The starting design was an 89-residue helical minibinder that lay against an ABM domain-containing protein from Halobacteria, making contact through its third and fourth helices and the loop between them.

Target sequence: MIVIHSEVPISDESKPEASKILKDMALKSREEPGVIDYRVTFDIETPVTARIIEQYDDWDAVKSHESSSHLESFQQAIEPHMSAEPTLYQYEVTEKIEAEGP

Starting binder sequence: MTEEERRRYRRALREAIRRLEALKRGEGESAEEVAGAILRRLAEATPPEARRRVFWLRRFIFLVLGAPGVPVSEEEIDRALRLARRALQ

This is the structural model for those sequences.
């Protein structure tokens, strides 16, 4: 399982428009085979930083996502609204366990 | 960006293109080694105001070419080439 964690700085003026673009990207990405989840939140302490959490079954799912047309469209749409260079972290995860009671 | 910074930036992108073309021909370094070399060189040569222009190239290089133990297809190399050429324009 692969987790990608991005920090995307958004200009304050662009937050409403960027939120629509980010939501559309998340909805489309969750329909991809091998995407476990795709969520976007804003940071409480830096409320114009979008945090994108992407969860994939394997590297083939990551590579398929990186080649998708909706990612390419998203990249073009979001670029004018970014205020600085994004940061990206990658995690290789052995197991995802939902912590429900026994 | 200054004219000198622009020349260094454009040179780094042309070097990235040359490395990707060699990788496509099966010459020399592994995909992971090529990814590391490109990322290191872009970090050195890209002035702050141009860093957003190469972010999508760097993301693709890191996640696709740099994926440990995963084969890289010719189509994936071609996409990296398109991203690099776009950043050069």
């Amino acid at each position: 399982m692969i987790v990608i964690h991005s920090e995307v700085p958004i200009s304050d003026e662009s937050k409403p428009e960027a939120s629509k673009i980010l939501k559309d990207m998340a909805l489309k990405s969750r329909e991809e085979p091998g995407v476990i989840d795709y969520r976007v939140t804003f940071d409480i302490e830096t409320p114009v930083t979008a945090r994108i959490i992407e969860q994939y079954d394997d590297w083939d799912a990551v590579k398929s996502h990186e080649s998708s047309s909706h990612l390419e469209s998203f990249q073009q749409a979001i670029e004018p609204h970014m205020s600085a260079e994004p940061t990206l972290y990658q995690y290789e995860v052995t197991e995802k366990i939902e912590a429900e009671g026994p | 960006m200054t004219e000198e910074e622009r020349r260094r930036y454009r040179r780094a992108l042309r070097e990235a293109i040359r490395r990707l073309e060699a990788l496509k021909r099966g010459e020399g370094e592994s995909a992971e080694e090529v990814a590391g070399a490109i990322l290191r060189r872009l970090a050195e040569a890209t002035p702050p105001e141009a860093r957003r222009r190469v972010f999508w190239l760097r993301r693709f290089i890191f996640l696709v070419l740099g994926a440990p133990g995963v084969p890289v297809s010719e189509e994936e190399i071609d996409r990296a080439l398109r991203l690099a050429r776009r950043a050069l324009q």

The structures and outcomes are all model predictions, and experiments might show something different.

Binder helix 3 crossed the target's strands and helices, with Arg59 reaching target Ser6, Glu54 and Glu66, and Leu63 resting against target Ile4 and Trp59. The binder's loop also covered Trp59, while helix 4 formed salt bridges to target Lys63 and Glu72.

The first variant, R51L with R59I in helix 3, ranked worse than the start. Leu51 still lay against target Glu85, but Ile59 kept only the contact with target Leu88, giving up the hydrogen bond to Ser6 and the salt bridges to Glu54 and Glu66. Leaving those acids without a positive partner was the likeliest cost.

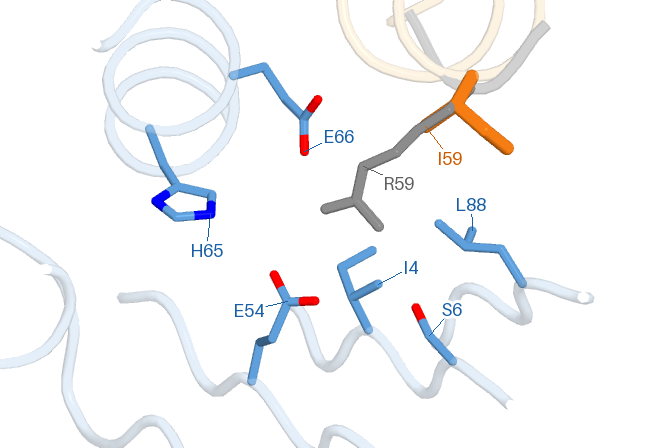
R59I is shown with target Ser6, Glu54, Glu66 and Leu88, the old side chain in gray, the new one in orange and the target's residues in blue. Throughout, dashed lines are the polar contacts of just the one model drawn; a bond that most other predictions lack is treated as absent in the text.

R52K and L63H together underperformed in silico. Lys52 reproduced the arginine's contacts, including its hydrogen bond to the backbone of target Met82. His63 found hydrogen bonds to target Glu66 and Gln90 but left Ile4, suggesting that a polar ring was a poor exchange for leucine in this partly hydrophobic spot.

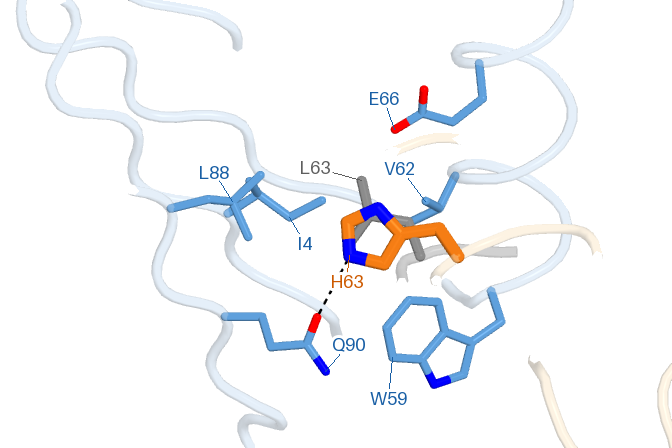
L63H is shown with target Ile4, Trp59, Glu66 and Gln90.

Combining R52A with V70A left the ranking about level, and the starting design was retained. Ala52 only grazed target Met82 and Ala84. In the loop, Ala70 left target Trp59 and made a backbone hydrogen bond to Lys63, while binder Glu76 lost its salt bridge to that lysine. New helix 4 bonds to target Gln75 and Glu72 may have compensated.

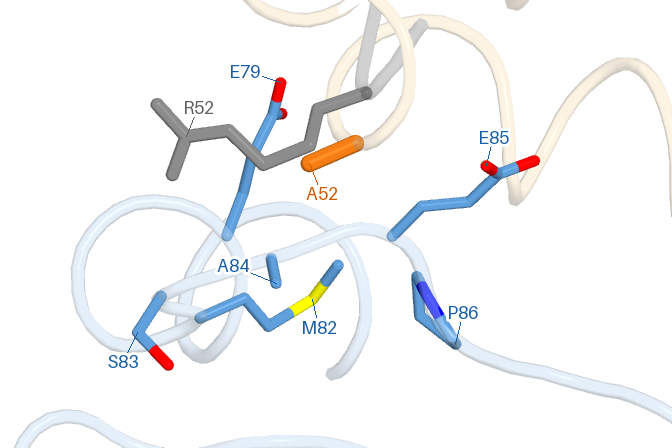
R52A is shown with target Met82, Ala84, Glu85 and Pro86.

The variant carrying R58K and V70L was superior by the score and became the best design so far. Lys58 preserved the salt bridge to target Glu85. Leu70 covered target Trp59 and Lys63 as valine had, and also reached Asp60. Fuller packing from the loop is a plausible explanation, although the replacements were not tested separately.

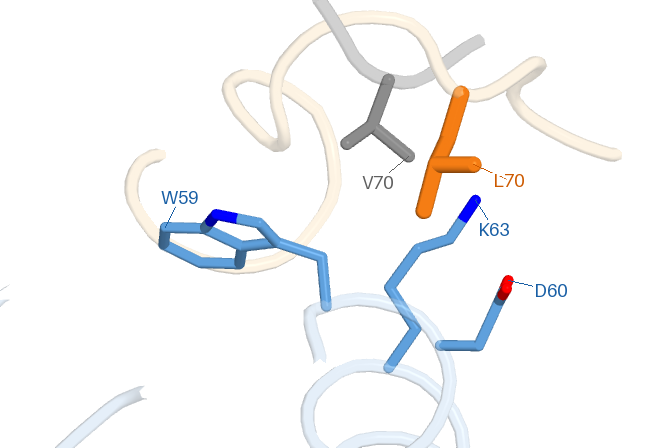
V70L is shown with target Trp59, Asp60 and Lys63.

On that new background, E76K with R79L in helix 4 was computed to be unfavorable. Lys76 put a positive charge beside target Lys63, where glutamate had formed a salt bridge. Leu79 still touched target Ser67 but could neither pair with Glu72 nor hydrogen-bond to the Glu66 backbone. Either change might have contributed, with charge repulsion an obvious suspect.

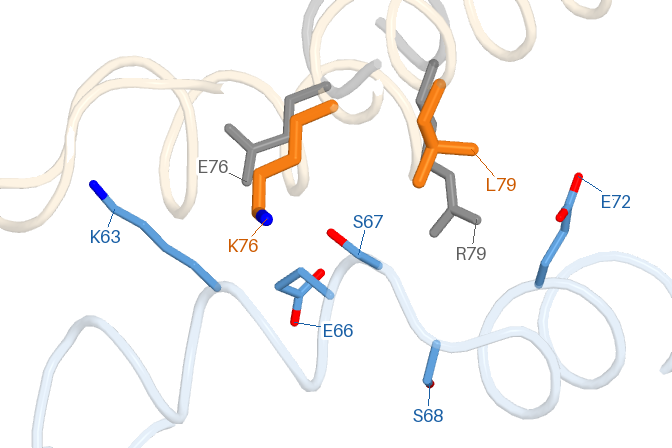
R79L and E76K are shown with target Lys63, Glu66, Ser67 and Glu72.

W56I and P68V made the binder less likely to bind, by the model. In helix 3, Trp56 had spanned target Phe74 and Gln75, whereas the smaller isoleucine reached only Gln75. Val68 lost the loop proline's contact with target Trp59. Both replacements thus uncovered aromatic target residues, which probably mattered.

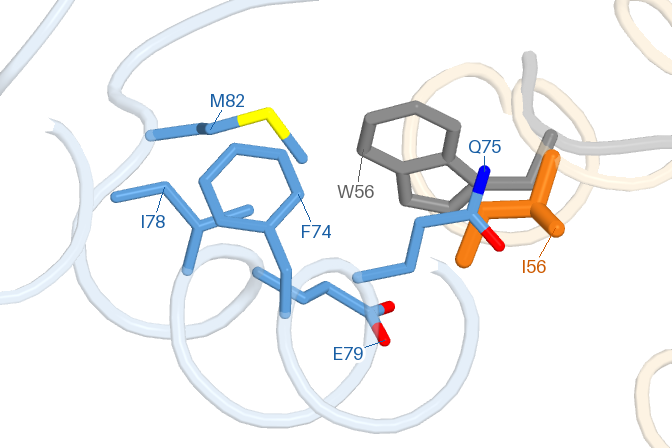
W56I is shown with target Phe74, Gln75, Ile78 and Met82.

The pair K58L and L63Q ranked far worse. Leu58 abandoned target Glu85. Gln63 hydrogen-bonded to target Gln90 and stayed against Val62, but withdrew from Ile4, Trp59 and Glu66, and nearby binder residues Phe62 and Ala67 also lost hydrophobic contacts. As with histidine, a new hydrogen bond at position 63 apparently could not replace the leucine's packing.

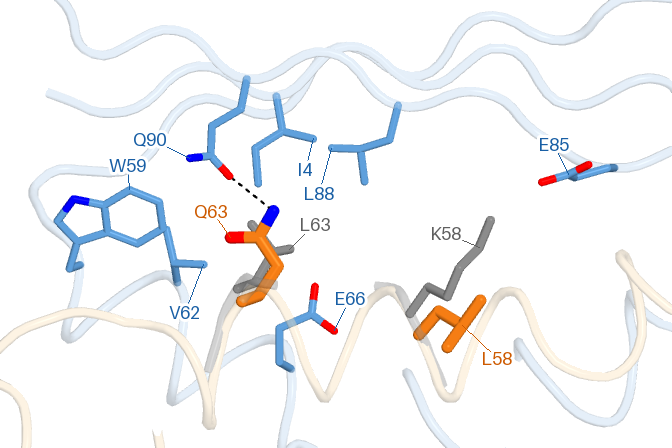
L63Q and K58L are shown with target Ile4, Trp59, Val62, Glu85 and Gln90.

Y9L with R52V made little difference to the ranking and was not kept. Position 9, in helix 1, had no lasting contact with the target in either form. Val52 lay against target Met82 and Ala84 without the arginine's backbone hydrogen bond, so that bond seemed dispensable.

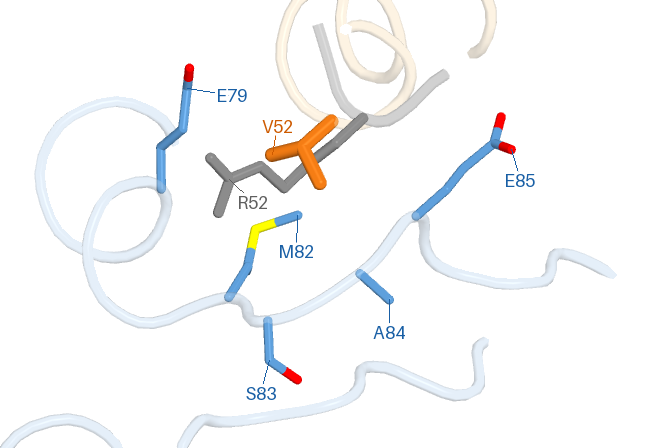
R52V is shown with target Met82, Ala84 and Glu85.

The loop replacements L70M and P71L were about neutral in silico, leaving the best design so far unchanged. Methionine covered target Trp59, Asp60 and Lys63 just as leucine had. The hydrogen bond from position 71 to that lysine used the binder's backbone and survived the change of side chain.

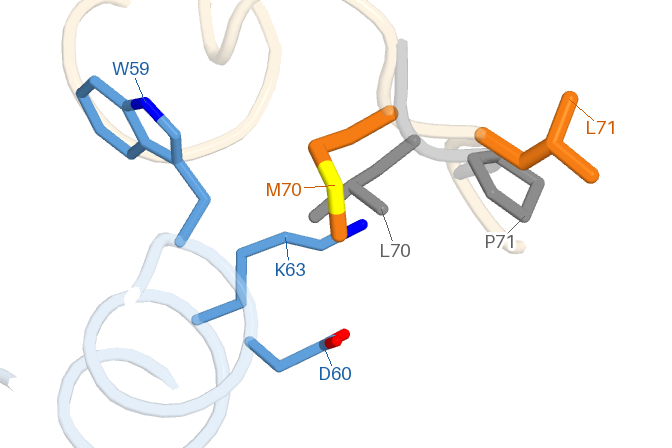
L70M and P71L are shown with target Trp59, Asp60 and Lys63.

R52V, now paired with W56F, outperformed the best design so far in silico, and both replacements were carried forward. Val52 again rested on target Met82 and Ala84. Phe56 gave up target Phe74 but kept Gln75 and gained Ile78 and Met82. Since R52V had been neutral alongside Y9L, the ring's fit against these hydrophobic side chains was probably responsible, even though binder Arg59 lost its bond to target Ser6.

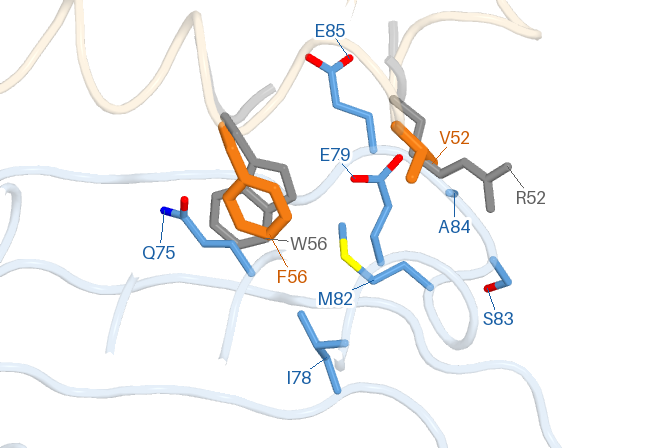
R52V and W56F are shown with target Gln75, Ile78, Met82 and Ala84.

A variant with V52K and R79H was on a par by the score and was set aside. Lys52 hydrogen-bonded to the backbone of target Glu79 and Met82 but left Ala84. His79 was barely within reach of target Glu66, Ser67 and Glu72, all of which arginine had engaged. A salt bridge from binder Arg86 to Glu72 appeared and may have offset this.

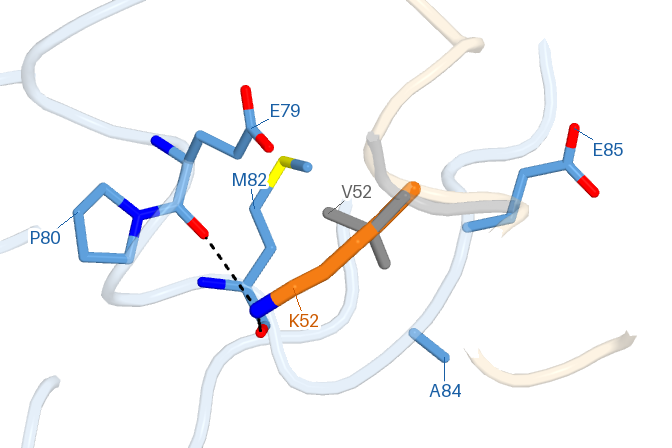
V52K is shown with target Glu79, Met82 and Ala84.

R79K with L83S, both in helix 4, also ranked about the same. Lys79 held the hydrogen bond to the target's Glu66 backbone but lost the salt bridge to Glu72. Leu83 had only brushed target Gln75, and serine made no lasting contact. The many interactions of binder Arg79 seemed to count for less than their appearance suggested.

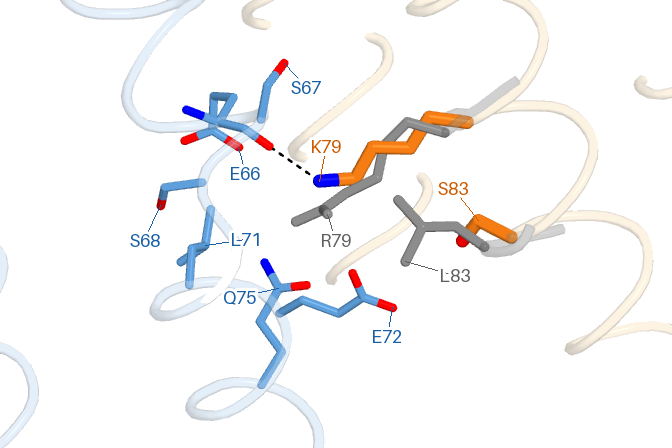
R79K and L83S are shown with target Glu66, Ser67, Glu72 and Gln75.

E32R and F55Y were computed to be favorable and joined the best design so far. Position 32, in helix 2, stayed clear of the target. In helix 3, Tyr55 kept the phenylalanine's contact with target Pro86 but not Leu88, and binder Arg59 recovered its hydrogen bond to target Ser6. These contacts do not clearly explain the gain. Added positive charge facing an acidic target might have helped, but neither replacement was tried alone.

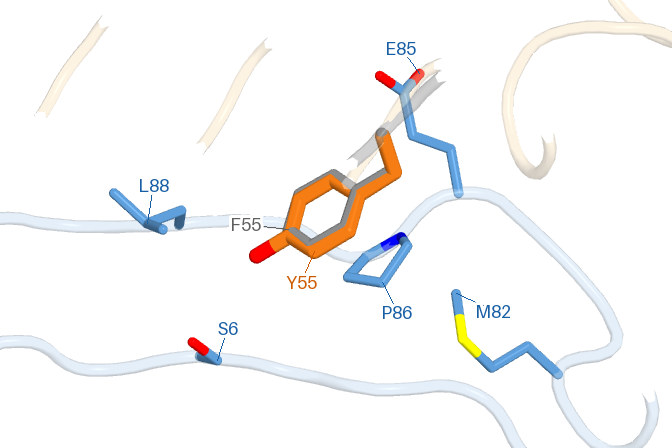
F55Y is shown with target Ser6, Pro86 and Leu88.

K58P with P68R was markedly inferior by the score. Pro58 lost the salt bridge to target Glu85 and placed a residue with no backbone amide hydrogen inside helix 3, which could have strained it. Arg68 reached target Glu92, but at the expense of the proline's contact with Trp59.

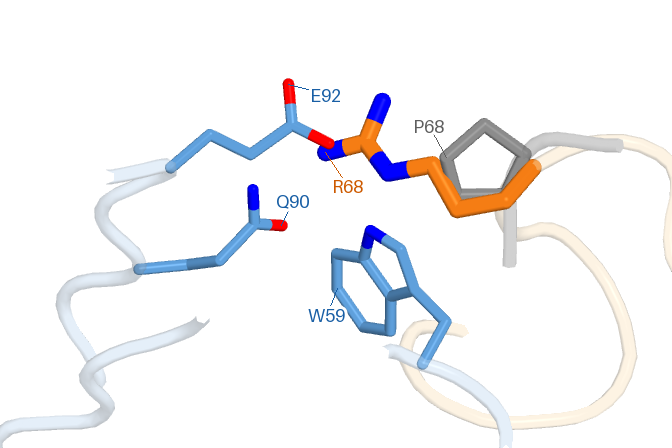
P68R is shown with target Trp59 and Glu92.

The V52A and A67P variant was less likely to bind, by the model. Ala52 scarcely met target Met82 and Ala84, though alanine had been tolerated there in an earlier pairing. Pro67 stayed on target Trp59 but left Lys63, while binder Pro68 slipped off Trp59 and Leu70 off Asp60 and Lys63. The added proline may have reshaped the loop.

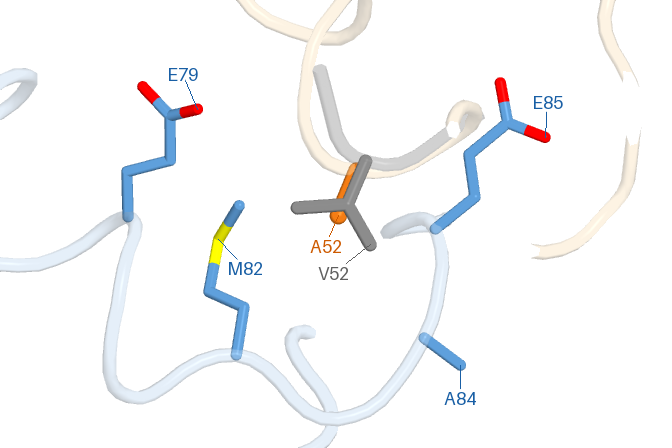
V52A is shown with target Met82 and Ala84.

With K58E and F62V, the ranking hardly moved, and neither was adopted. Glu58 sat near the like charge of target Glu85, but binder Arg51 took over the salt bridge. Val62 lost the phenylalanine's contact with target Leu88 and only skimmed Gln90. Lys58 was evidently replaceable, so its loss alone probably did not explain the large drops seen with K58L and K58P.

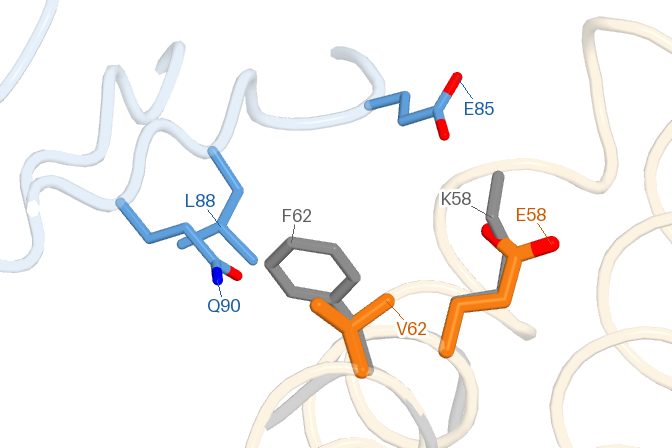
F62V and K58E are shown with target Glu85, Leu88 and Gln90.

R79S with R82M was neither favorable nor unfavorable in the computation. Ser79 no longer engaged the target and Met82 of the binder barely reached it, so both positions lost their salt bridges to target Glu72. This tolerance suggested that the earlier drop with E76K and R79L owed more to the charge reversal.

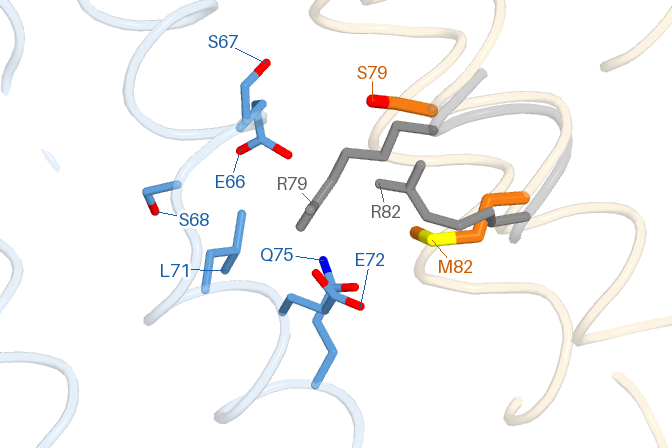
R79S and R82M are shown with target Glu66, Ser67 and Glu72.

F56L combined with R86I underperformed in silico. Leu56 touched target Gln75 but fell short of Ile78 and Met82, and Ile86 in helix 4 lost the arginine's contact with target Gln76. The result echoed the W56I variant, consistent with a preference for an aromatic ring at position 56.

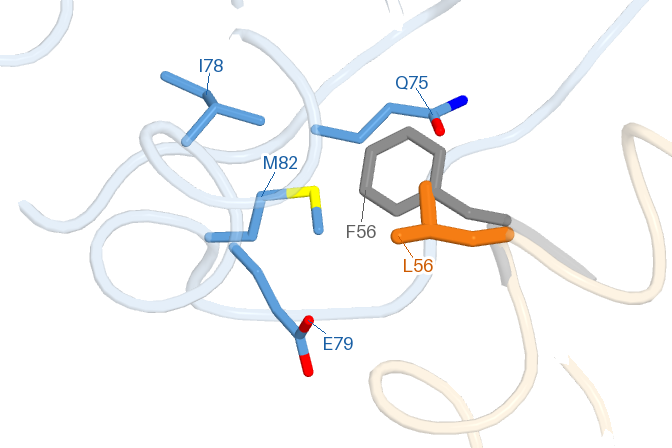
F56L is shown with target Gln75, Ile78 and Met82.

F60V and L83I ranked worse. In helix 3, Phe60 had leaned on target Glu66, which valine hardly reached, while position 83 remained marginal to target Gln75. Binder Arg59 also lost target Ser6, and Leu63 lost Ile4, so the large ring may have been supporting its neighbors.

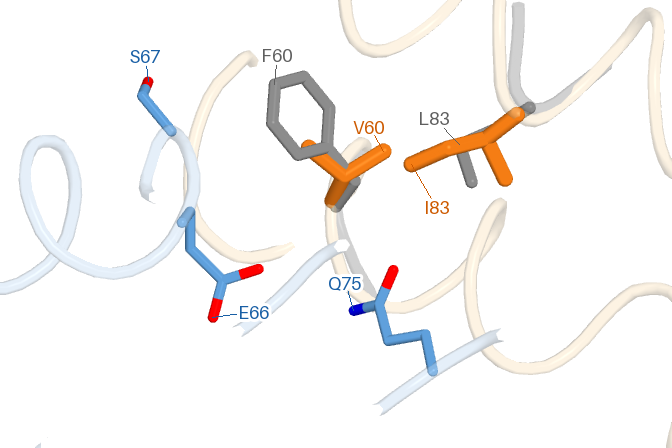
F60V and L83I are shown with target Glu66 and Gln75.

The best design overall carried E32R, R52V, F55Y, W56F, R58K and V70L. It ranked far better than the start, and its interface was predicted with confidence.

Final binder sequence: MTEEERRRYRRALREAIRRLEALKRGEGESAREVAGAILRRLAEATPPEARVRVYFLKRFIFLVLGAPGLPVSEEEIDRALRLARRALQ

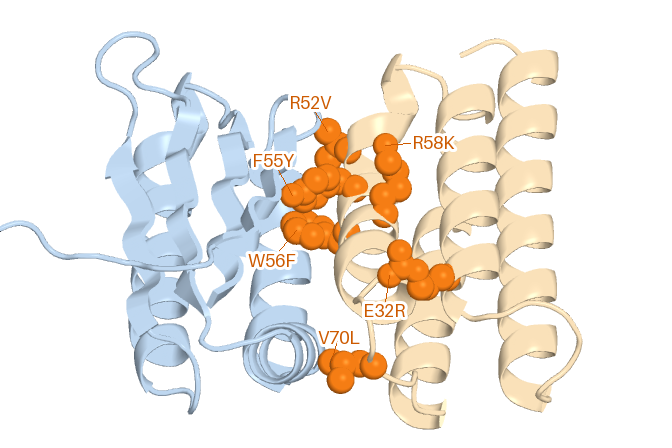
The final complex is shown with the target in pale blue, the binder in pale orange and the side chains that differ from the start as orange spheres.

With the caveat that replacements were always tested in pairs, the predictions favored a binder anchored by helix 3 and the following loop. In the helix, they favored phenylalanine at 56 against target Ile78 and Met82, arginine at 59 between target Glu54 and Glu66, a large ring at 60, and leucine at 63 against target Ile4 and Trp59. Tyrosine suited position 55 beside target Pro86. In the loop, they favored Ala67, Pro68 and leucine or methionine at 70, all covering target Trp59. Binder positions 52, 62, 79 and 82 were more forgiving, and the salt bridges to target Glu72 appeared optional. The changes to avoid, by these predictions, were polar side chains at 63, aliphatic ones at 56, 59 or 60, a positive charge at 76 facing target Lys63, loss of Pro68, and new prolines at 58 or 67.